The target was a putative NrdI-like protein from Lactobacillales: MKVYFEFRNGVFVKVVYLSLTGKTRQFVKKLNWDFIEISKKNSTVQMEEPYIVITPTYGEQVANFFYEFIDFGENRSLLKGVAGSGNRNFNTSFCSNARALAVKYEIPLLHCFENQGTDKDVQILIEKVREIG

The starting nanobody, numbered sequentially along its chain, was: EVQLVESGGGLVQPGGSLRLSCAASGFTSEDYESSWVRQAPGKGLEWVATINEDTGGTDYVDSVKGRFTISRDNAKKSLYLQMNSLRAEDTAVYYCAKIPTVPPARIYRGQGTLVTVSS

Modelled complex:
Amino acid sequence: MKVYFEFRNGVFVKVVYLSLTGKTRQFVKKLNWDFIEISKKNSTVQMEEPYIVITPTYGEQVANFFYEFIDFGENRSLLKGVAGSGNRNFNTSFCSNARALAVKYEIPLLHCFENQGTDKDVQILIEKVREIG
Amino acid sequence: EVQLVESGGGLVQPGGSLRLSCAASGFTSEDYESSWVRQAPGKGLEWVATINEDTGGTDYVDSVKGRFTISRDNAKKSLYLQMNSLRAEDTAVYYCAKIPTVPPARIYRGQGTLVTVSS
Repeated sequence: MKVYFEFRNGVFVKVVYLSLTGKTRQFVKKLNWDFIEISKKNSTVQMEEPYIVITPTYGEQVANFFYEFIDFGENRSLLKGVAGSGNRNFNTSFCSNARALAVKYEIPLLHCFENQGTDKDVQILIEKVREIG
Repeated sequence: EVQLVESGGGLVQPGGSLRLSCAASGFTSEDYESSWVRQAPGKGLEWVATINEDTGGTDYVDSVKGRFTISRDNAKKSLYLQMNSLRAEDTAVYYCAKIPTVPPARIYRGQGTLVTVSS
């Protein structure tokens, strides 16, 4: 609570995410940060602040939305890290989109969590983002 | 000093196999994932495979699933990539890499080993 409050007051970082089943959206709402949910109709929005990406583990369609968004305008220069969701029971699919983005754009892979995440997952991501800067 | 040294690359025909090896020295890993990444000529870095050092769980980019296998030998501090059913599009310099899990860290990688898949 106290750490979260001070971060919100001291450093402004937006969350850009995509949610196909609603689970990523549930996680993002727990962060209580400013956010943008991308979709087909808003995948080319110019960011004005530093941001991180949170992506589910789905195939090429999801990745293409993020490639289009990050490469639009000056968005790449503001991207500070990526987190991903997945399911550890699907060994070959866990967090794969987030890893692809981390390598392609040479940014940190901040956290991987299952489904909508736990309160611990929220705490971990908050601490990782505090180290941006 | 951290060093990552790749080996095992070469020229192979389509449908062939290669086994890449990575030796890590001087590396004290925290806040990184052990991975293979590759770079085709004139292209950016592409993530290929990752192994979780605690659980042994693996993950792969879709284009290599079922063909490539990442593994590790903890006693030798070595990372391996078994590549089967190689295709021309697999041609790249392959790097053993440490992907950062905290900012502002950067990807560590060795000098790479060239894999050429050509008839």

All structures and binding changes here were predicted by computation, and none was checked by measurement.

## Trial 1: I99F/V102H

We began in the binder's CDR3 loop, where I99 rested on target V103 and V102 on target K128. Versus its parent, the starting design, I99F/V102H was probably the far weaker binder. It had no reliable bound structure, so we can only suspect that one or both rings were too bulky.

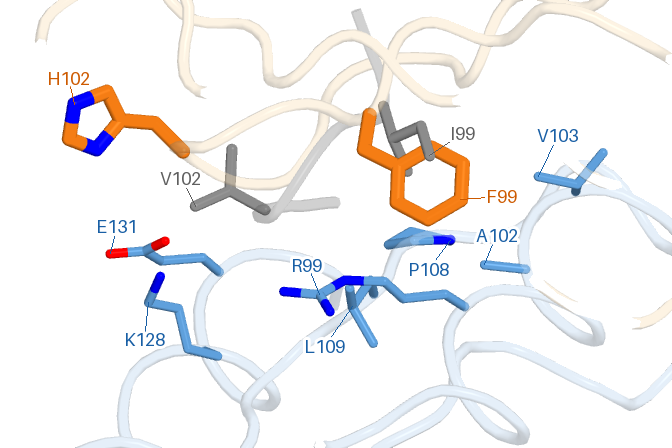
I99F/V102H is shown near target V103 and K128, with old side chains gray, new ones orange and target residues blue. The close-ups each come from a single predicted structure, whose polar contacts are dashed; a bond that most other predictions lack is treated as absent in the text.

## Trial 2: G57D/P103S

Binder G57, in CDR2, had no lasting contact, while P103, in CDR3, nestled among target P108, L110, E131 and I132. G57D/P103S severely compromised predicted affinity. No convincing complex emerged. Small, polar serine may have covered that partly hydrophobic patch poorly, though the added charge at 57 could also have mattered.

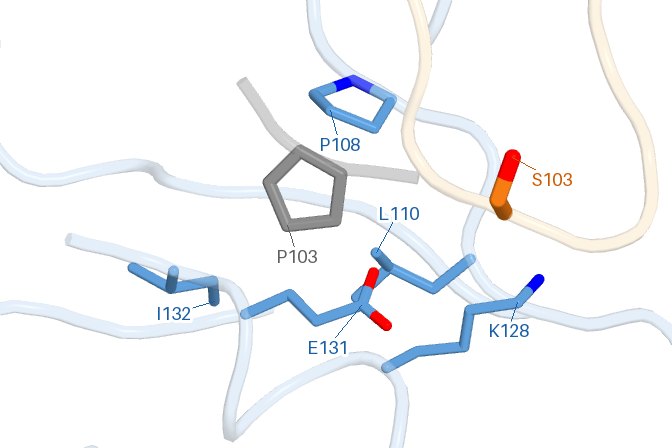
P103S is overlaid on the parent's pose, beside target P108, L110 and I132.

## Trial 3: T101N/P103L

In CDR3, T101 hydrogen-bonded through its backbone to target K128, near P103's seat on target L110 and I132. The T101N/P103L substitutions sharply reduced computed affinity. The variant could not be placed reliably. Leucine is nonpolar, so perhaps proline's compact, rigid ring mattered too, but T101N clouded that reading.

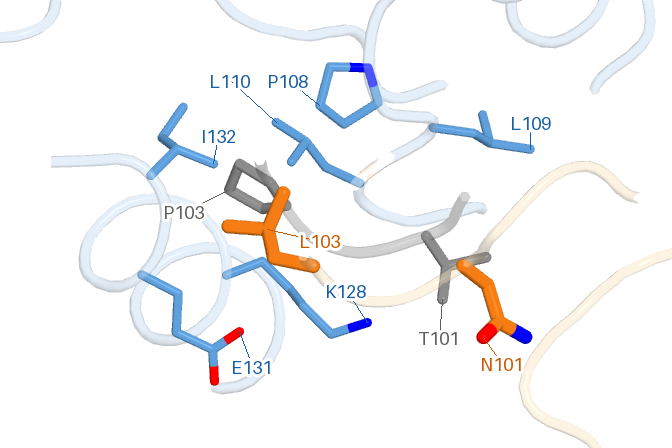
T101N/P103L appears with target L110, K128 and I132.

## Trial 4: G57N/V102T/P104G

Of these three binder residues, only V102 had a steady partner, target K128. The verdict on G57N/V102T/P104G: probably a better binder, and so the new parent.

N57 grazed target R88, T102 brushed target P108, K128 and E131, and G104 just reached target P108. Such faint contacts hardly explained the gain. Glycine may have let CDR3 relax, but no substitution was tested alone.

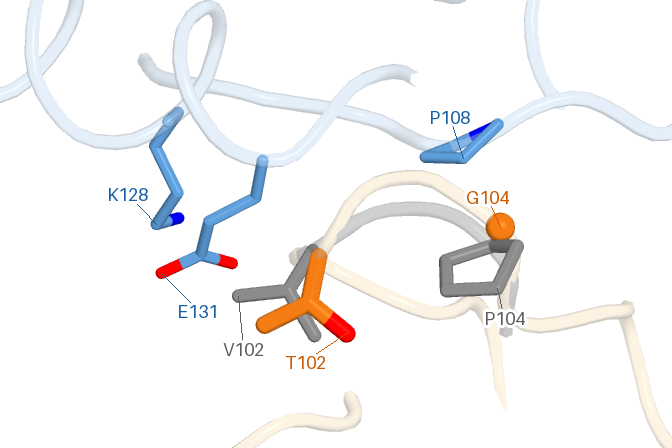
V102T and P104G are shown near target P108, K128 and E131.

## Trial 5: T101I/P103S

In the new parent, T101 kept its backbone bond to target K128, and P103 lay against target L110, K128, E131 and I132. So here's the deal with T101I/P103S: it was predicted to bind far worse. Its contacts could not be trusted. It shared P103S with trial 2, which cast suspicion on serine without isolating it.

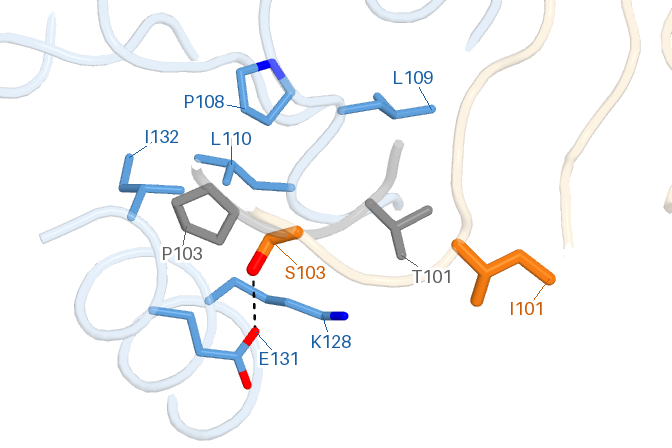
T101I/P103S is drawn alongside target L110, K128, E131 and I132.

## Trial 6: I99W/T101A

Next came a larger side chain at binder I99, which touched target V103, and a smaller one at T101, the partner of target K128. The binder with I99W/T101A was expected to underperform the parent badly. No dependable binding mode appeared. As in trial 1, an aromatic ring at 99 may have crowded the target helix.

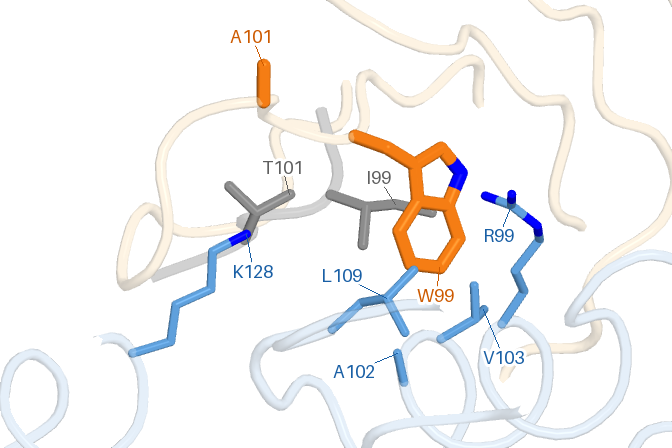
I99W/T101A is shown with target A102, V103 and K128.

## Trial 7: D59N/T101E

Over in CDR2, D59 formed a salt bridge with target R99, hydrogen-bonded to the backbone of target F94 and touched target S93. T101 still held target K128. Against the parent, D59N/T101E was probably much the weaker binder. Its placement was uncertain. Neutralizing D59 would remove the salt bridge, perhaps with nothing in return, and glutamate might have disturbed CDR3.

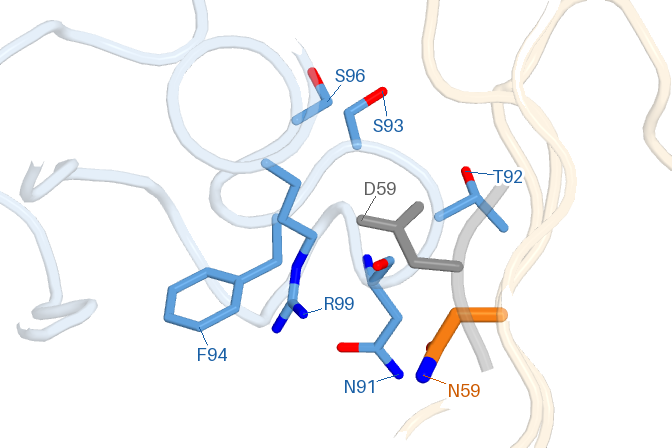
D59N appears beside target S93, F94 and R99.

## Trial 8: E33M/P103Q/G104R

E33, in CDR1, made the other salt bridge to target R99. Binder P103 occupied the patch around target L110, and G104 skimmed target P108. E33M/P103Q/G104R heavily compromised modelled affinity. Without a credible complex, the lost negative charge, the missing proline and the bulky arginine all remained suspects.

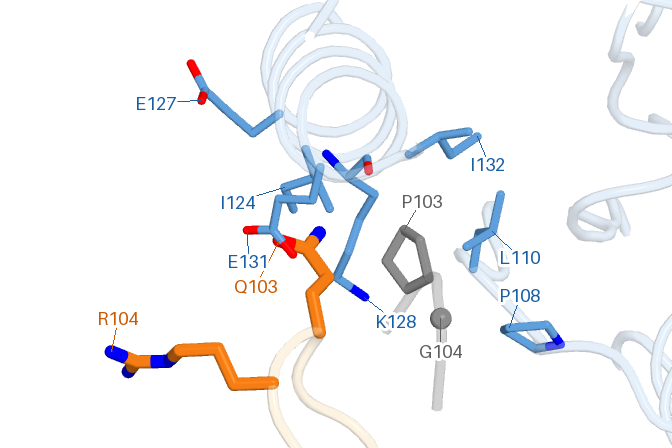
P103Q and G104R are superimposed on the parent's pose, near target P108, L110 and E131.

## Trial 9: D59W/P103Y

Here aromatic rings replaced both binder D59, paired with target R99, and P103, seated on target L110 and I132. D59W/P103Y was predicted to reduce affinity greatly. The bound arrangement was unresolved. Tyrosine may have been too large for proline's niche, although tryptophan could have contributed.

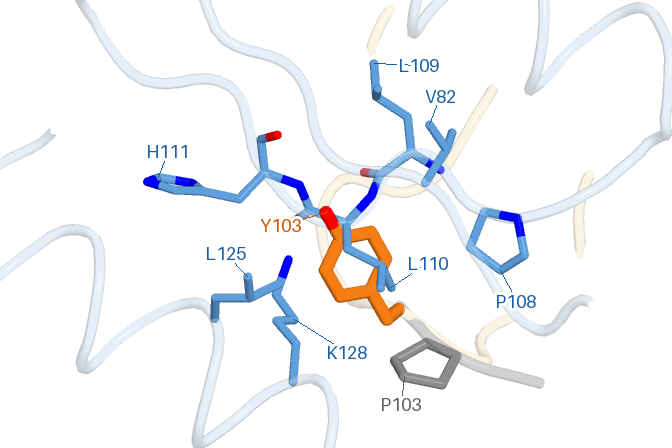
P103Y is laid over the parent's pose, among target P108, L110 and K128.

## Trial 10: D59P/I107V

Binder D59 engaged target S93, F94 and R99, while I107, late in CDR3, leaned on target E106. The call on D59P/I107V: probably a far worse binder. There were no reliable contacts to inspect. Proline lacks a backbone NH and may have distorted the CDR2 strand, while valine would offer less reach.

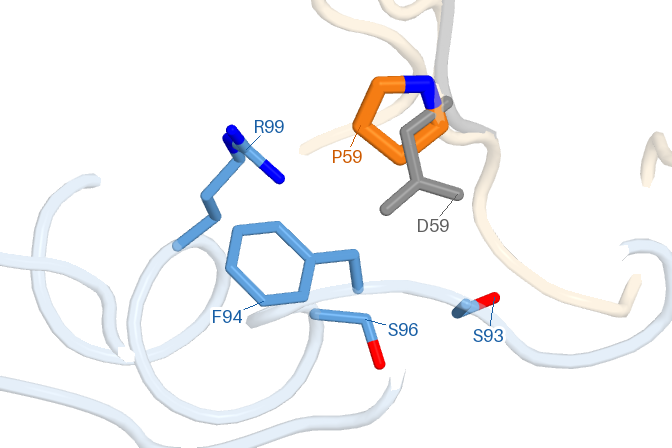
D59P is placed on the parent's pose, next to target S93, F94 and R99.

## Trial 11: T101Y/P103S

We returned to binder T101, bonded to target K128, and P103, tucked against target L110 and I132. The story with T101Y/P103S was much poorer predicted binding. Again, no trustworthy complex formed. P103S had now fared badly with three different companions, consistent with a need for proline there.

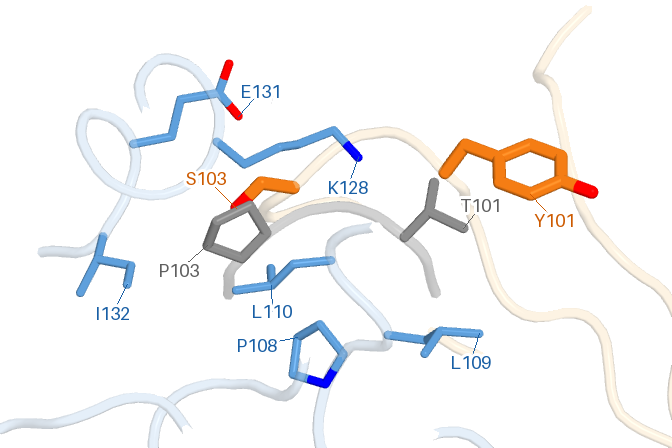
T101Y/P103S is overlaid on the parent's pose, with target L110, K128 and I132.

## Trial 12: D59Y/T102V

This pair replaced binder D59, the partner of target F94 and R99, and restored valine at 102, where threonine only brushed the target. The binder with D59Y/T102V was predicted to outbind the parent, and took its place.

Y59 lay against target N91, T92, F94 and R99, and neighbouring binder Y60 gained a backbone-to-backbone hydrogen bond with target T92. V102 only grazed target P108 and K128. So the salt bridge at 59 was dispensable in this setting. Tyrosine's broad ring plausibly repaid the loss, though valine may have helped.

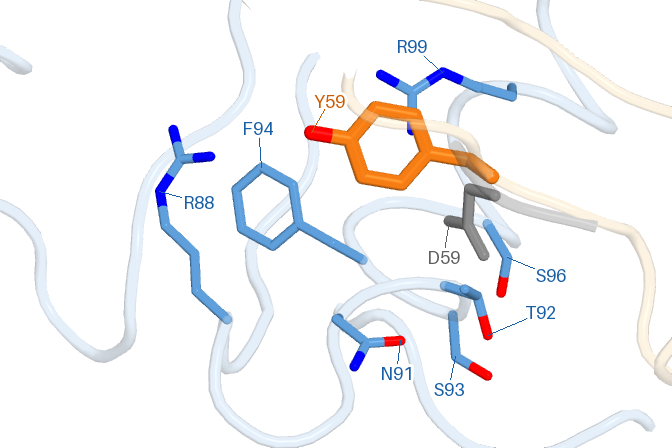
D59Y is shown among target N91, T92, F94 and R99.

## Trial 13: S34T/G104N

Binder S34, in CDR1, had no regular target partner, and G104 scarcely met target P108. Compared with the parent, S34T/G104N was probably the stronger binder, and both substitutions were carried forward.

T34 still made no steady contact. N104, however, hydrogen-bonded to the backbone of target E131 and G133 and rested on I132. An amide suits exposed backbone at a chain's end, making this the likelier source of the gain, although an indirect effect of T34 remained possible.

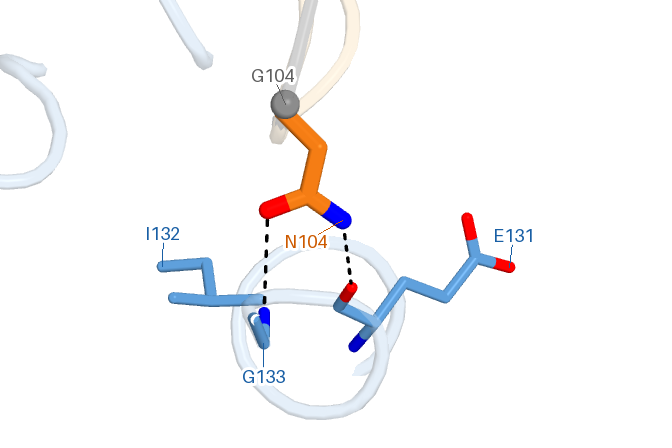
G104N appears with target E131, I132 and G133.

## Trial 14: N57H/P100V

By now binder N57 had no persistent contact. P100, in CDR3, sat on target P108 and shared a backbone hydrogen bond with target L109. N57H/P100V cut deeply into predicted affinity.

H57 found no partner, and V100 kept the backbone bond but lost the P108 contact. Farther along, binder P103 lost target K128, and N104 lost both hydrogen bonds. Proline at 100 may therefore have braced the whole loop.

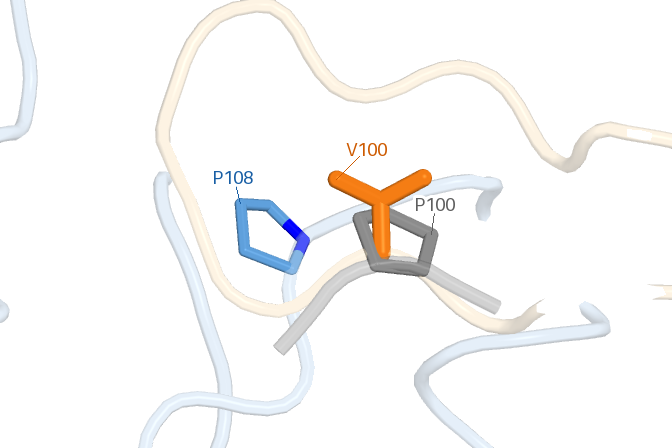
P100V is drawn beside target P108.

## Trial 15: Y59Q/T101M/P103D

Binder Y59 covered target T92, F94 and R99, T101 bonded to target K128, and P103 contacted target L110, K128, E131 and I132. The Y59Q/T101M/P103D substitutions lowered computed affinity drastically. No clear binding mode remained. Aspartate would plausibly be unwelcome beside hydrophobic residues and acidic E131, but the three effects could not be separated.

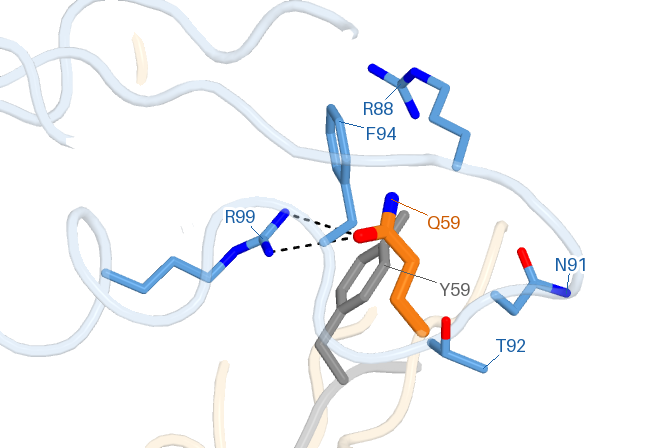
Y59Q is shown near target T92, F94 and R99.

## Trial 16: P100L/T101S/I107L

Within CDR3, P100 engaged target P108 and L109, T101 held target K128, and I107 touched target E106. The reading on P100L/T101S/I107L: probably a worse binder, so the parent stayed.

L100 kept the bond to target L109 but lost P108, S101 hydrogen-bonded to target K128, and L107 shifted to target V103. Meanwhile, binder P103 lost target L110 and K128, and N104 lost its bond to target E131. As in trial 14, replacing P100 may have unsettled the residues beyond it.

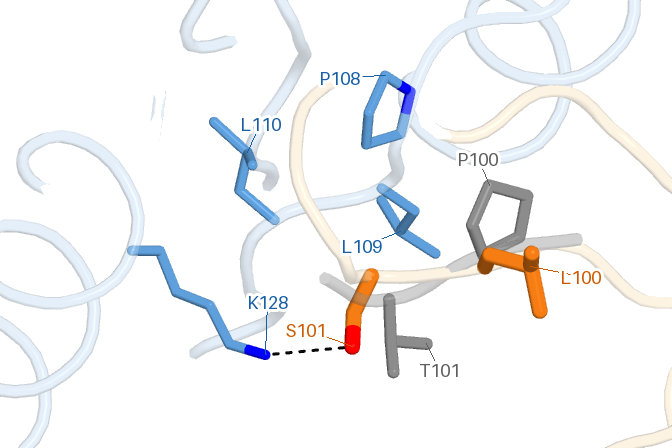
P100L and T101S appear with target P108, L109 and K128.

## What the predictions favored

The best design came from trial 13 and carried S34T/G57N/D59Y/P104N relative to the start, with far better predicted binding: EVQLVESGGGLVQPGGSLRLSCAASGFTSEDYETSWVRQAPGKGLEWVATINEDTGNTYYVDSVKGRFTISRDNAKKSLYLQMNSLRAEDTAVYYCAKIPTVPNARIYRGQGTLVTVSS

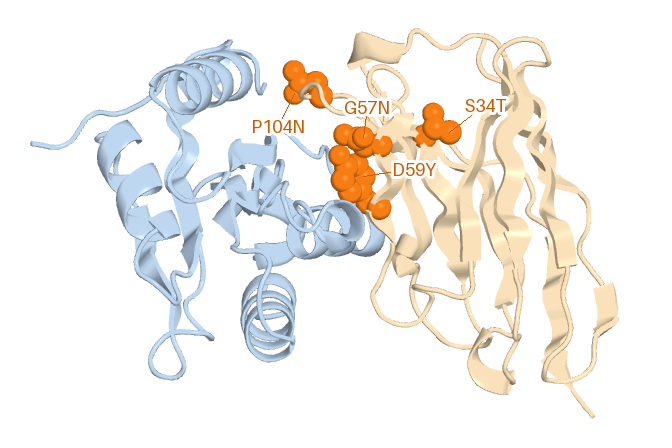
The final complex is shown with the target pale blue, the binder pale orange and side chains that differ from the start as orange spheres.

So what did this target want? Around target R99, the predictions favored an acidic residue at binder 33 and tyrosine at 59, with T50 alongside and Y60 and K65 meeting target T92. Hydrophobic binder residues V37, L45, W47 and I99 surrounded target V103, although the framework positions were never varied.

In CDR3, they favored prolines at 100 and 103, threonine at 101, isoleucine at 107, and asparagine at 104 to reach the target's terminal backbone. They argued against aromatic rings at 99, proline at 59, and replacing P100, T101 or P103. Because substitutions always came in groups, each of those preferences remained an inference.